How does a small protein grip a surface crowded with negative charge? This site, on a DUF2750 domain-containing protein from Alteromonadaceae, posed exactly that problem. Its glutamates and aspartates lay among aromatic and aliphatic side chains, so groups that are costly to pull out of water sat beside groups that prefer to be buried.

Here was the target: MNETHQALLEFANKIKQSQTMWGLTADEAEEDWVVVDSQEFENTEVLLVWSSQQAAQATCTDEWADYKPTSIPVAEYFDFWLEELGKDGVRIGTDWQDDQHNTEAEMVELARVLVESGVYQDQ

And here was the starting design, a three-helix minibinder of 65 residues: SYRPSFENMAEGRNNYSPEYLRRSRENHLVMLRRAHREGDTRLAGRLASVLRRKHGMTPEELAAQ

This is the structural model for those sequences.
Amino acid sequence: MNETHQALLEFANKIKQSQTMWGLTADEAEEDWVVVDSQEFENTEVLLVWSSQQAAQATCTDEWADYKPTSIPVAEYFDFWLEELGKDGVRIGTDWQDDQHNTEAEMVELARVLVESGVYQDQ
Amino acid sequence: SYRPSFENMAEGRNNYSPEYLRRSRENHLVMLRRAHREGDTRLAGRLASVLRRKHGMTPEELAAQ
Repeated sequence: MNETHQALLEFANKIKQSQTMWGLTADEAEEDWVVVDSQEFENTEVLLVWSSQQAAQATCTDEWADYKPTSIPVAEYFDFWLEELGKDGVRIGTDWQDDQHNTEAEMVELARVLVESGVYQDQ
Repeated sequence: SYRPSFENMAEGRNNYSPEYLRRSRENHLVMLRRAHREGDTRLAGRLASVLRRKHGMTPEELAAQ
């Protein structure tokens, strides 16, 4: 089991009870989501998600102070996010922290882990 | 940090246009085929479920994939 897979399993376990992860948005319509540049690939964006509202809220400082935690239910990840971002090669970054080595992965990789860990069983 | 450029995000979350639904179906099919190629049968099963539920694909249509 590699470091990325282990980190995704830990993330999945953290969201199992809540059935949601959290991104950051800047607008009332929830259309402006925080992404960063990939640490692994050129011309590649990473959507940032956190395992709790509190973890996401803790990142809303300095230049991100006006962003707010916004729920992405696990079911919505599969119904919408996986295909819309996956088609454009957007990756997922889980529990991202400044000044640390961060986990990023393909959207389908997180989807696989959510299925294999039993987090995604409900509709 | 910056503003994502996926126009489908705004439209798709709350109001599914016919154009969005067609693209969404095609994208899920690409992912289903990849899951099959990689032998990830559990993920393939869940993607097939999305295709049935969200896009109304029949068992016959899914079997042709």

All the structures and outcomes came from computer prediction, and none was checked by experiment. Each mutant was made from, and compared with, the best design so far, which I'll call the template.

We began with M to I at position 9, in the binder's first helix, where methionine lay against the target's W33, F80, W81 and L85. The prediction was a probable wash. Isoleucine reached the same partners, though the binder shifted and its N terminus let go of target W64 and E45. One greasy side chain apparently stood in for another.

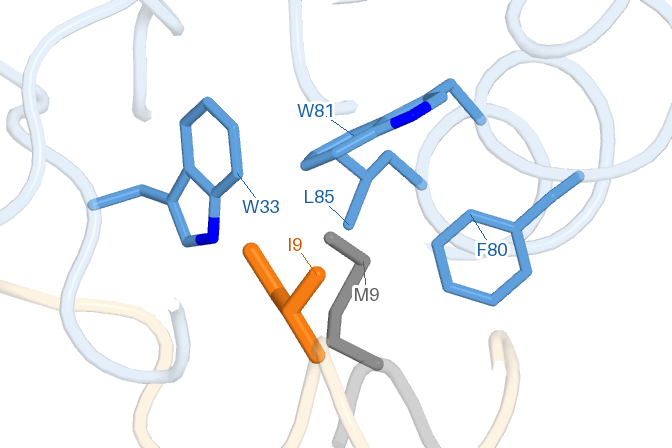
M to I at position 9, with the old side chain gray, the new one orange, and target W33, F80, W81 and L85 blue. Throughout, dashed lines are the polar contacts of just the one model drawn; the description keeps to bonds found in a majority of the models.

Next came N to I at position 27, in the second helix. The asparagine hydrogen-bonded to target E83 and rested against both it and K87. By the model's reckoning, this mutant was a weaker binder than the template. It could not be placed reliably on the target, but isoleucine's side chain cannot donate a hydrogen bond, which may explain the loss.

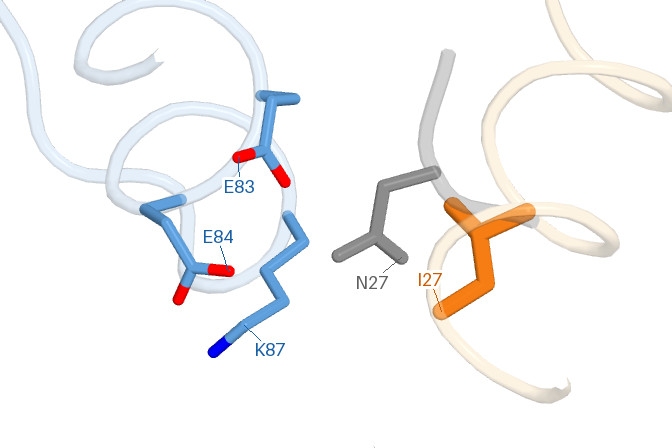
N to I at position 27, overlaid on the template's pose near target E83, E84 and K87.

R to L at position 42, in the third helix, replaced an arginine that touched target V115 and hydrogen-bonded to its backbone. Assessed against the target, the mutant showed no real change in predicted affinity. Leucine only grazed V115 and E116, suggesting that the arginine's contacts were worth little.

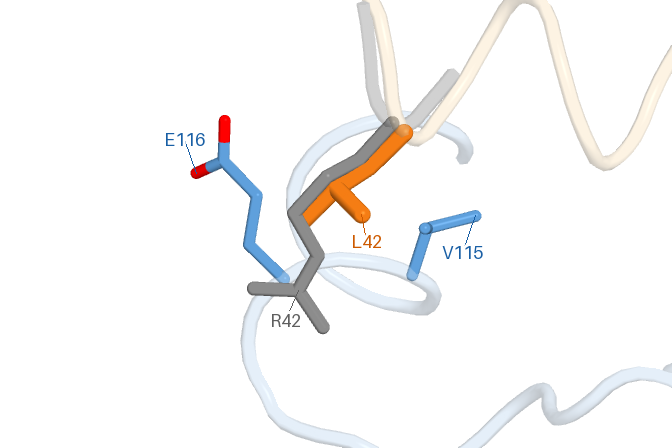
R to L at position 42, beside target V115 and E116.

A turn further along was R to A at position 46, where arginine leaned on target V115 and Y120. After this replacement, the binder was predicted to hold on far more tightly than the template. Alanine settled against target F78 and Y120, and binder S49 met target D122. Perhaps the long, charged arginine had suited this largely nonpolar patch poorly. This mutant became the template.

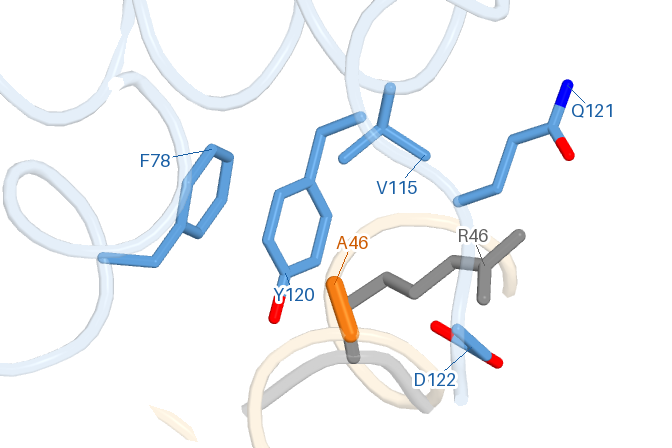
R to A at position 46, among target F78, V115, Y120 and D122.

N to H at position 27 exchanged the asparagine that bonded to target E83 and touched K87 for a polar ring. In silico, it was expected to lower affinity sharply. Histidine still touched E83 but made no hydrogen bond, and the binder shifted, with its M9 leaving target L85. Polarity alone seemed insufficient without the asparagine's size and geometry.

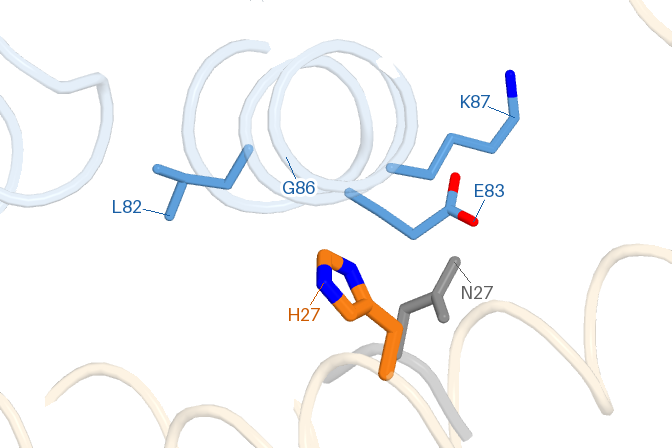
N to H at position 27, near target L82, E83 and K87.

The next mutant combined F to Y at position 6 with A to L at position 46. The phenylalanine, in the first helix, only brushed target V35, while the alanine sat on F78 and Y120. With both made, modelled binding was likely to be much poorer, and no dependable arrangement emerged. A buried hydroxyl or an awkwardly branched leucine might have been responsible, but the pair could not tell us which.

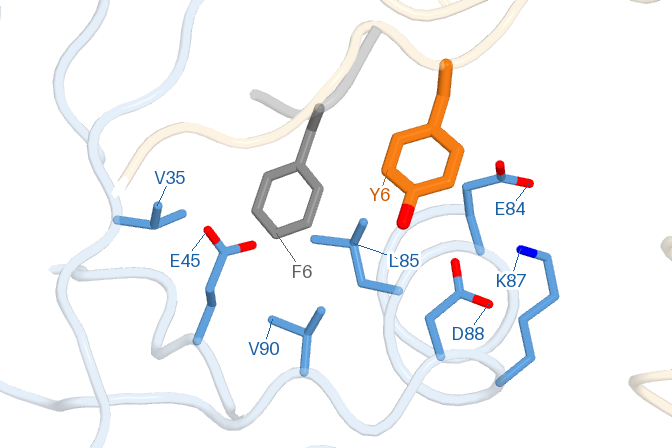
F to Y at position 6, overlaid on the template's pose near target V35, E45, L85 and V90.

Then came S to Q at position 5, in the first helix, where serine scarcely reached target E45. The computed verdict was probably a draw. Glutamine lay against target E84 and hydrogen-bonded to it through its own backbone, while binder R23 lost a salt bridge to that same glutamate. Gain and loss may have cancelled.

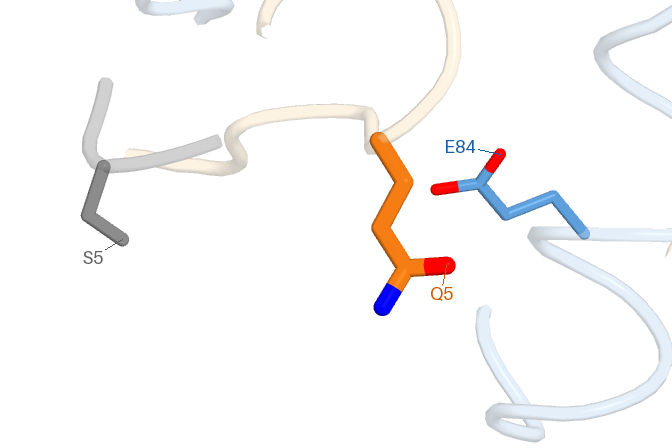
S to Q at position 5, beside target E84, with the old binder overlaid on the new pose.

M to L at position 31 altered a second-helix residue nestled against target L82 and E83. As the model saw it, this mutant was a stronger binder than the template, and it was carried forward. Leucine kept the same neighbors, so the contacts alone did not explain the gain. Being less flexible, it may have given up less freedom on binding.

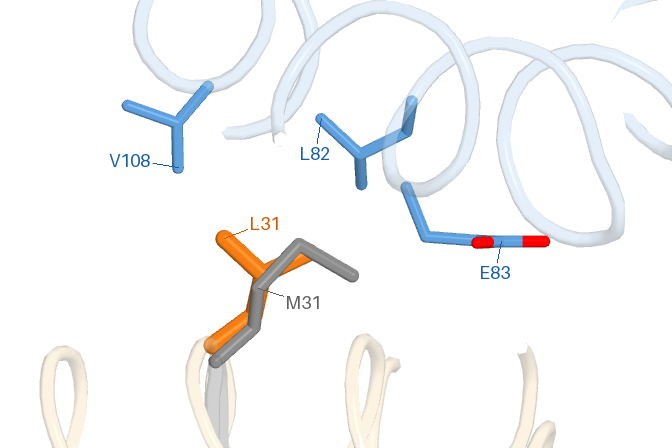
M to L at position 31, with target L82, E83 and V108.

S to Y at position 49, in the third helix, replaced a serine that touched target D122 and hydrogen-bonded to the backbone of Q123. Against the target, computed affinity was essentially unchanged. Tyrosine spread across Y120, D122 and Q123 without that bond, so broader contact plausibly just repaid what was lost.

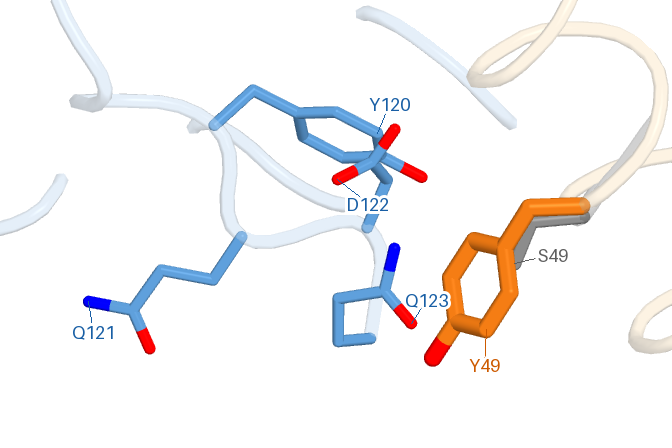
S to Y at position 49, alongside target Y120, Q121, D122 and Q123.

S to D at position 5 arrived together with H to Q at position 28. The serine had no steady partner, while the histidine, in the second helix, bonded to the backbone of target F78 and pressed on D79 and E83. Afterward, the binder was predicted to hold on more loosely than the template. Glutamine bonded to the D79 backbone instead, the aspartate's backbone bonded to target E84, and binder M9 lost target W33 and W81. Losing the ring could have hurt, as could adding negative charge near an acidic surface.

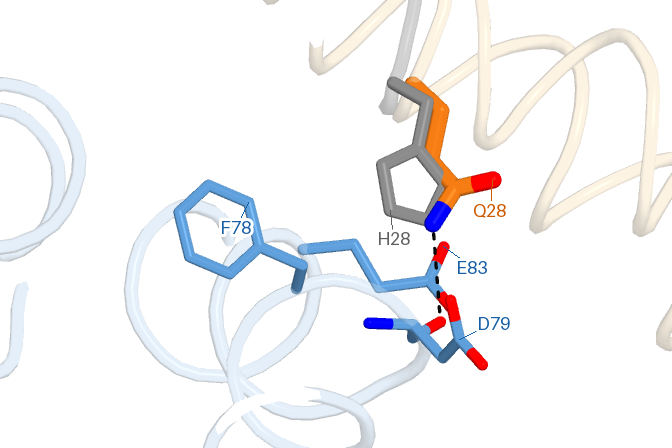
H to Q at position 28, with target F78, D79 and E83.

What about D to G at position 40? This loop aspartate formed a salt bridge with target R112 but also sat near the negative E116. The calculation suggested that affinity should stay about level. Glycine made no lasting contact, so an attraction and a repulsion may have vanished together.

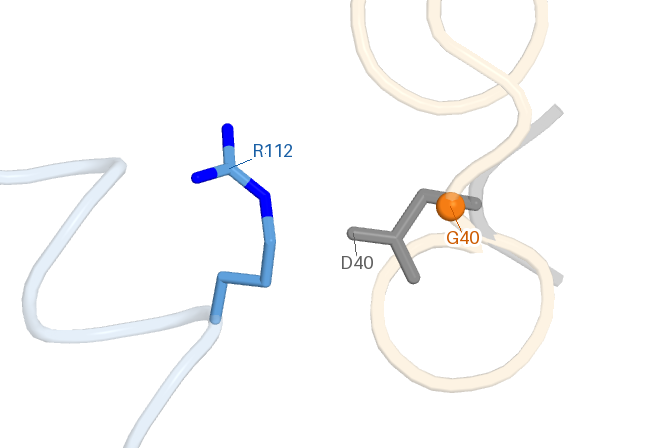
D to G at position 40, next to target R112.

Another mutant paired P to R at position 4 with L to M at position 43. The proline opened the first helix without a steady partner, and the leucine, in the third, rested on target A111 and R112. With both in place, predicted binding was likely to be comparable. Methionine kept the leucine's partners, while arginine gained salt bridges to target D37 and E45 and a backbone hydrogen bond with V35. Exposed salt bridges often barely repay the cost of shedding water, which may have applied here.

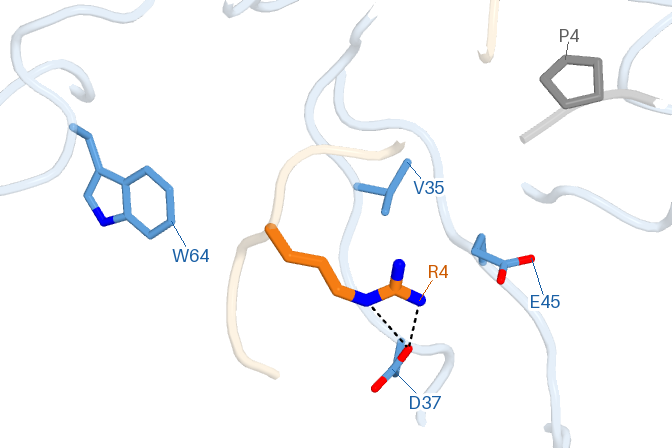
P to R at position 4, near target V35, D37, E45 and W64, with the old binder overlaid on the new pose.

L to A at position 31 shortened the side chain lying on target L82 and E83. The forecast was a probable impairment, and a large one. Alanine made no steady contact, and elsewhere binder M9 lost target W33 and W81, while binder Y20 lost its bond to target E83. Nonpolar bulk here seemed to help seat the wider interface.

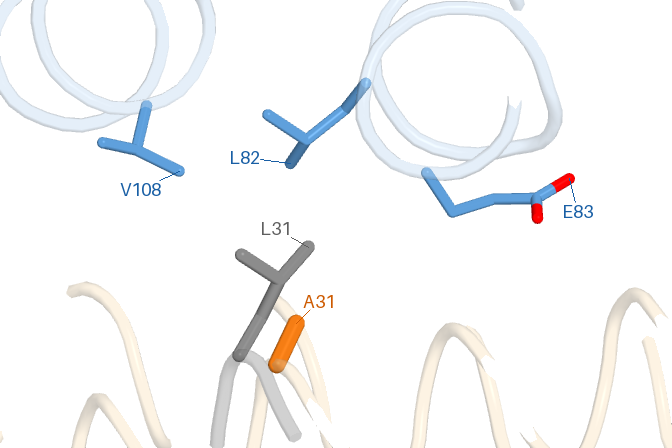
L to A at position 31, with target L82, E83 and V108.

M to I at position 9 then appeared alongside Y to P at position 16. The methionine touched target W33, F80 and W81, and the tyrosine sat in a loop with no regular partner. The model reckoned this mutant a stronger binder, and it became the template. The binder shifted, putting isoleucine against target F80, W81, E84 and L85 and bonding the backbone of binder S1 to target D32 and W33. Proline may have stiffened the loop, but it was never tried alone, and isoleucine had been neutral on a different template, so the credit belonged to the pair.

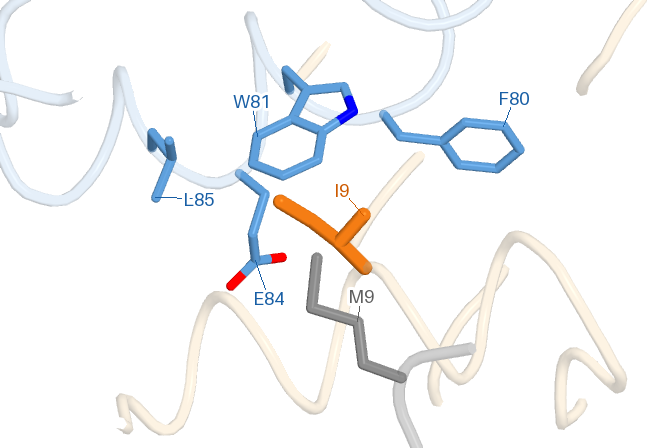
M to I at position 9, among target F80, W81, E84 and L85, with the old binder overlaid on the new pose.

S to A at position 1 changed the terminal residue that bonded to target D32 and W33. Set against the target, it gave about the same predicted affinity. Alanine kept those bonds, presumably because they needed only its backbone.

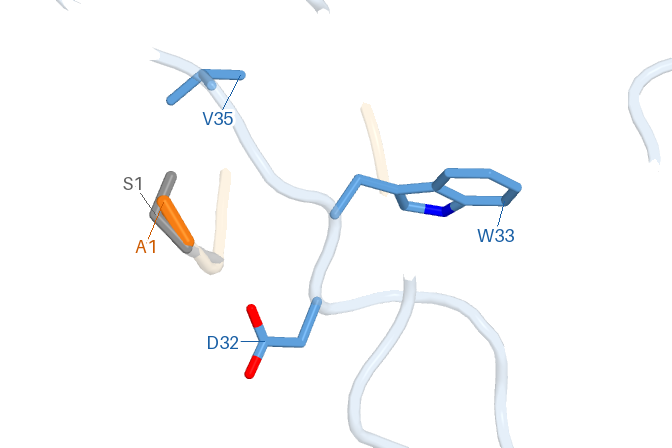
S to A at position 1, by target D32, W33 and V35.

With A to M at position 46, we returned to the alanine resting on target Y120. After this replacement, the binder was expected to hold on about as tightly as the template. Methionine reached target V115, Y120, Q121 and D122. There was apparently room for a flexible, uncharged chain, which suggested that arginine's trouble had been more than length.

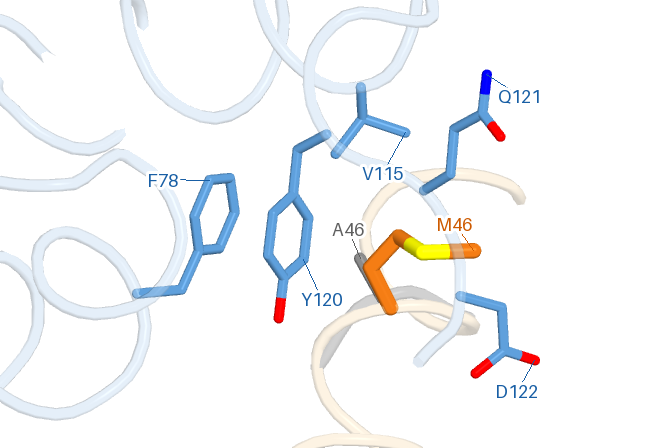
A to M at position 46, among target F78, V115, Y120, Q121 and D122.

S to Y at position 5 replaced a serine that by now touched target E84. The prediction was probably no difference. Tyrosine hydrogen-bonded to target E45 and covered E84, L85 and V90, but binder S1 lost its backbone bonds, so one foothold was likely traded for another.

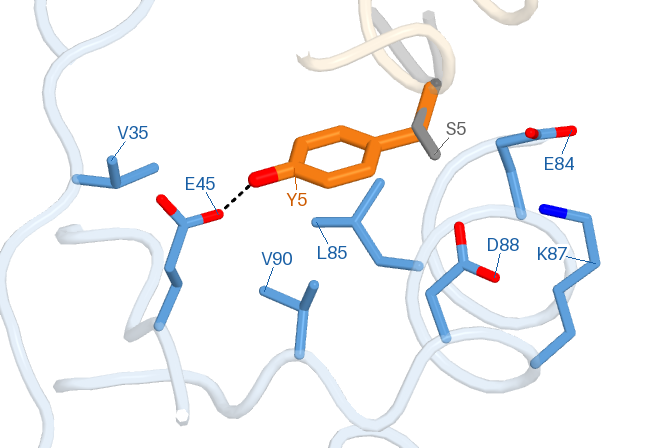
S to Y at position 5, near target E45, E84, L85 and V90.

The best design therefore carried M to I at position 9, Y to P at position 16, M to L at position 31 and R to A at position 46. It had a confidently modelled interface and was predicted to bind far better than the start.

Its sequence was: SYRPSFENIAEGRNNPSPEYLRRSRENHLVLLRRAHREGDTRLAGALASVLRRKHGMTPEELAAQ

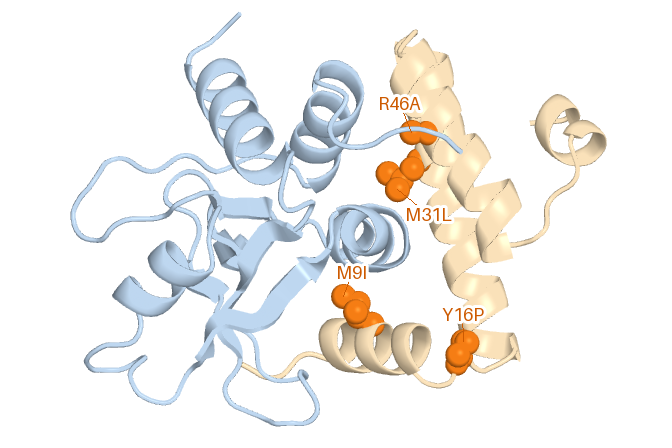
The final complex, with the target pale blue, the binder pale orange, and side chains that differ from the start as orange spheres.

So what did this target want? The predictions favored a second helix built around target E83, with binder S24 and N27 donating hydrogen bonds to it, H28 bonding to the nearby target backbone, and leucine at position 31 covering target L82. They favored an uncharged alanine or methionine at position 46 against target Y120, and a nonpolar residue at position 9 on target F80 and W81, best as isoleucine paired with proline at 16. Binder F6 also filled that hydrophobic patch, and binder R13, R34, R53 and K54 met the target's carboxylates, though none of these was tested alone.

The predictions disfavored arginine at 46, alanine at 31, and isoleucine or histidine at 27, along with tyrosine at 6 plus leucine at 46, and aspartate at 5 plus glutamine at 28. Extra contacts around the rim made little computed difference, so the advantage lay with designs that kept the central hydrogen bonds and fitted the nonpolar patches around them.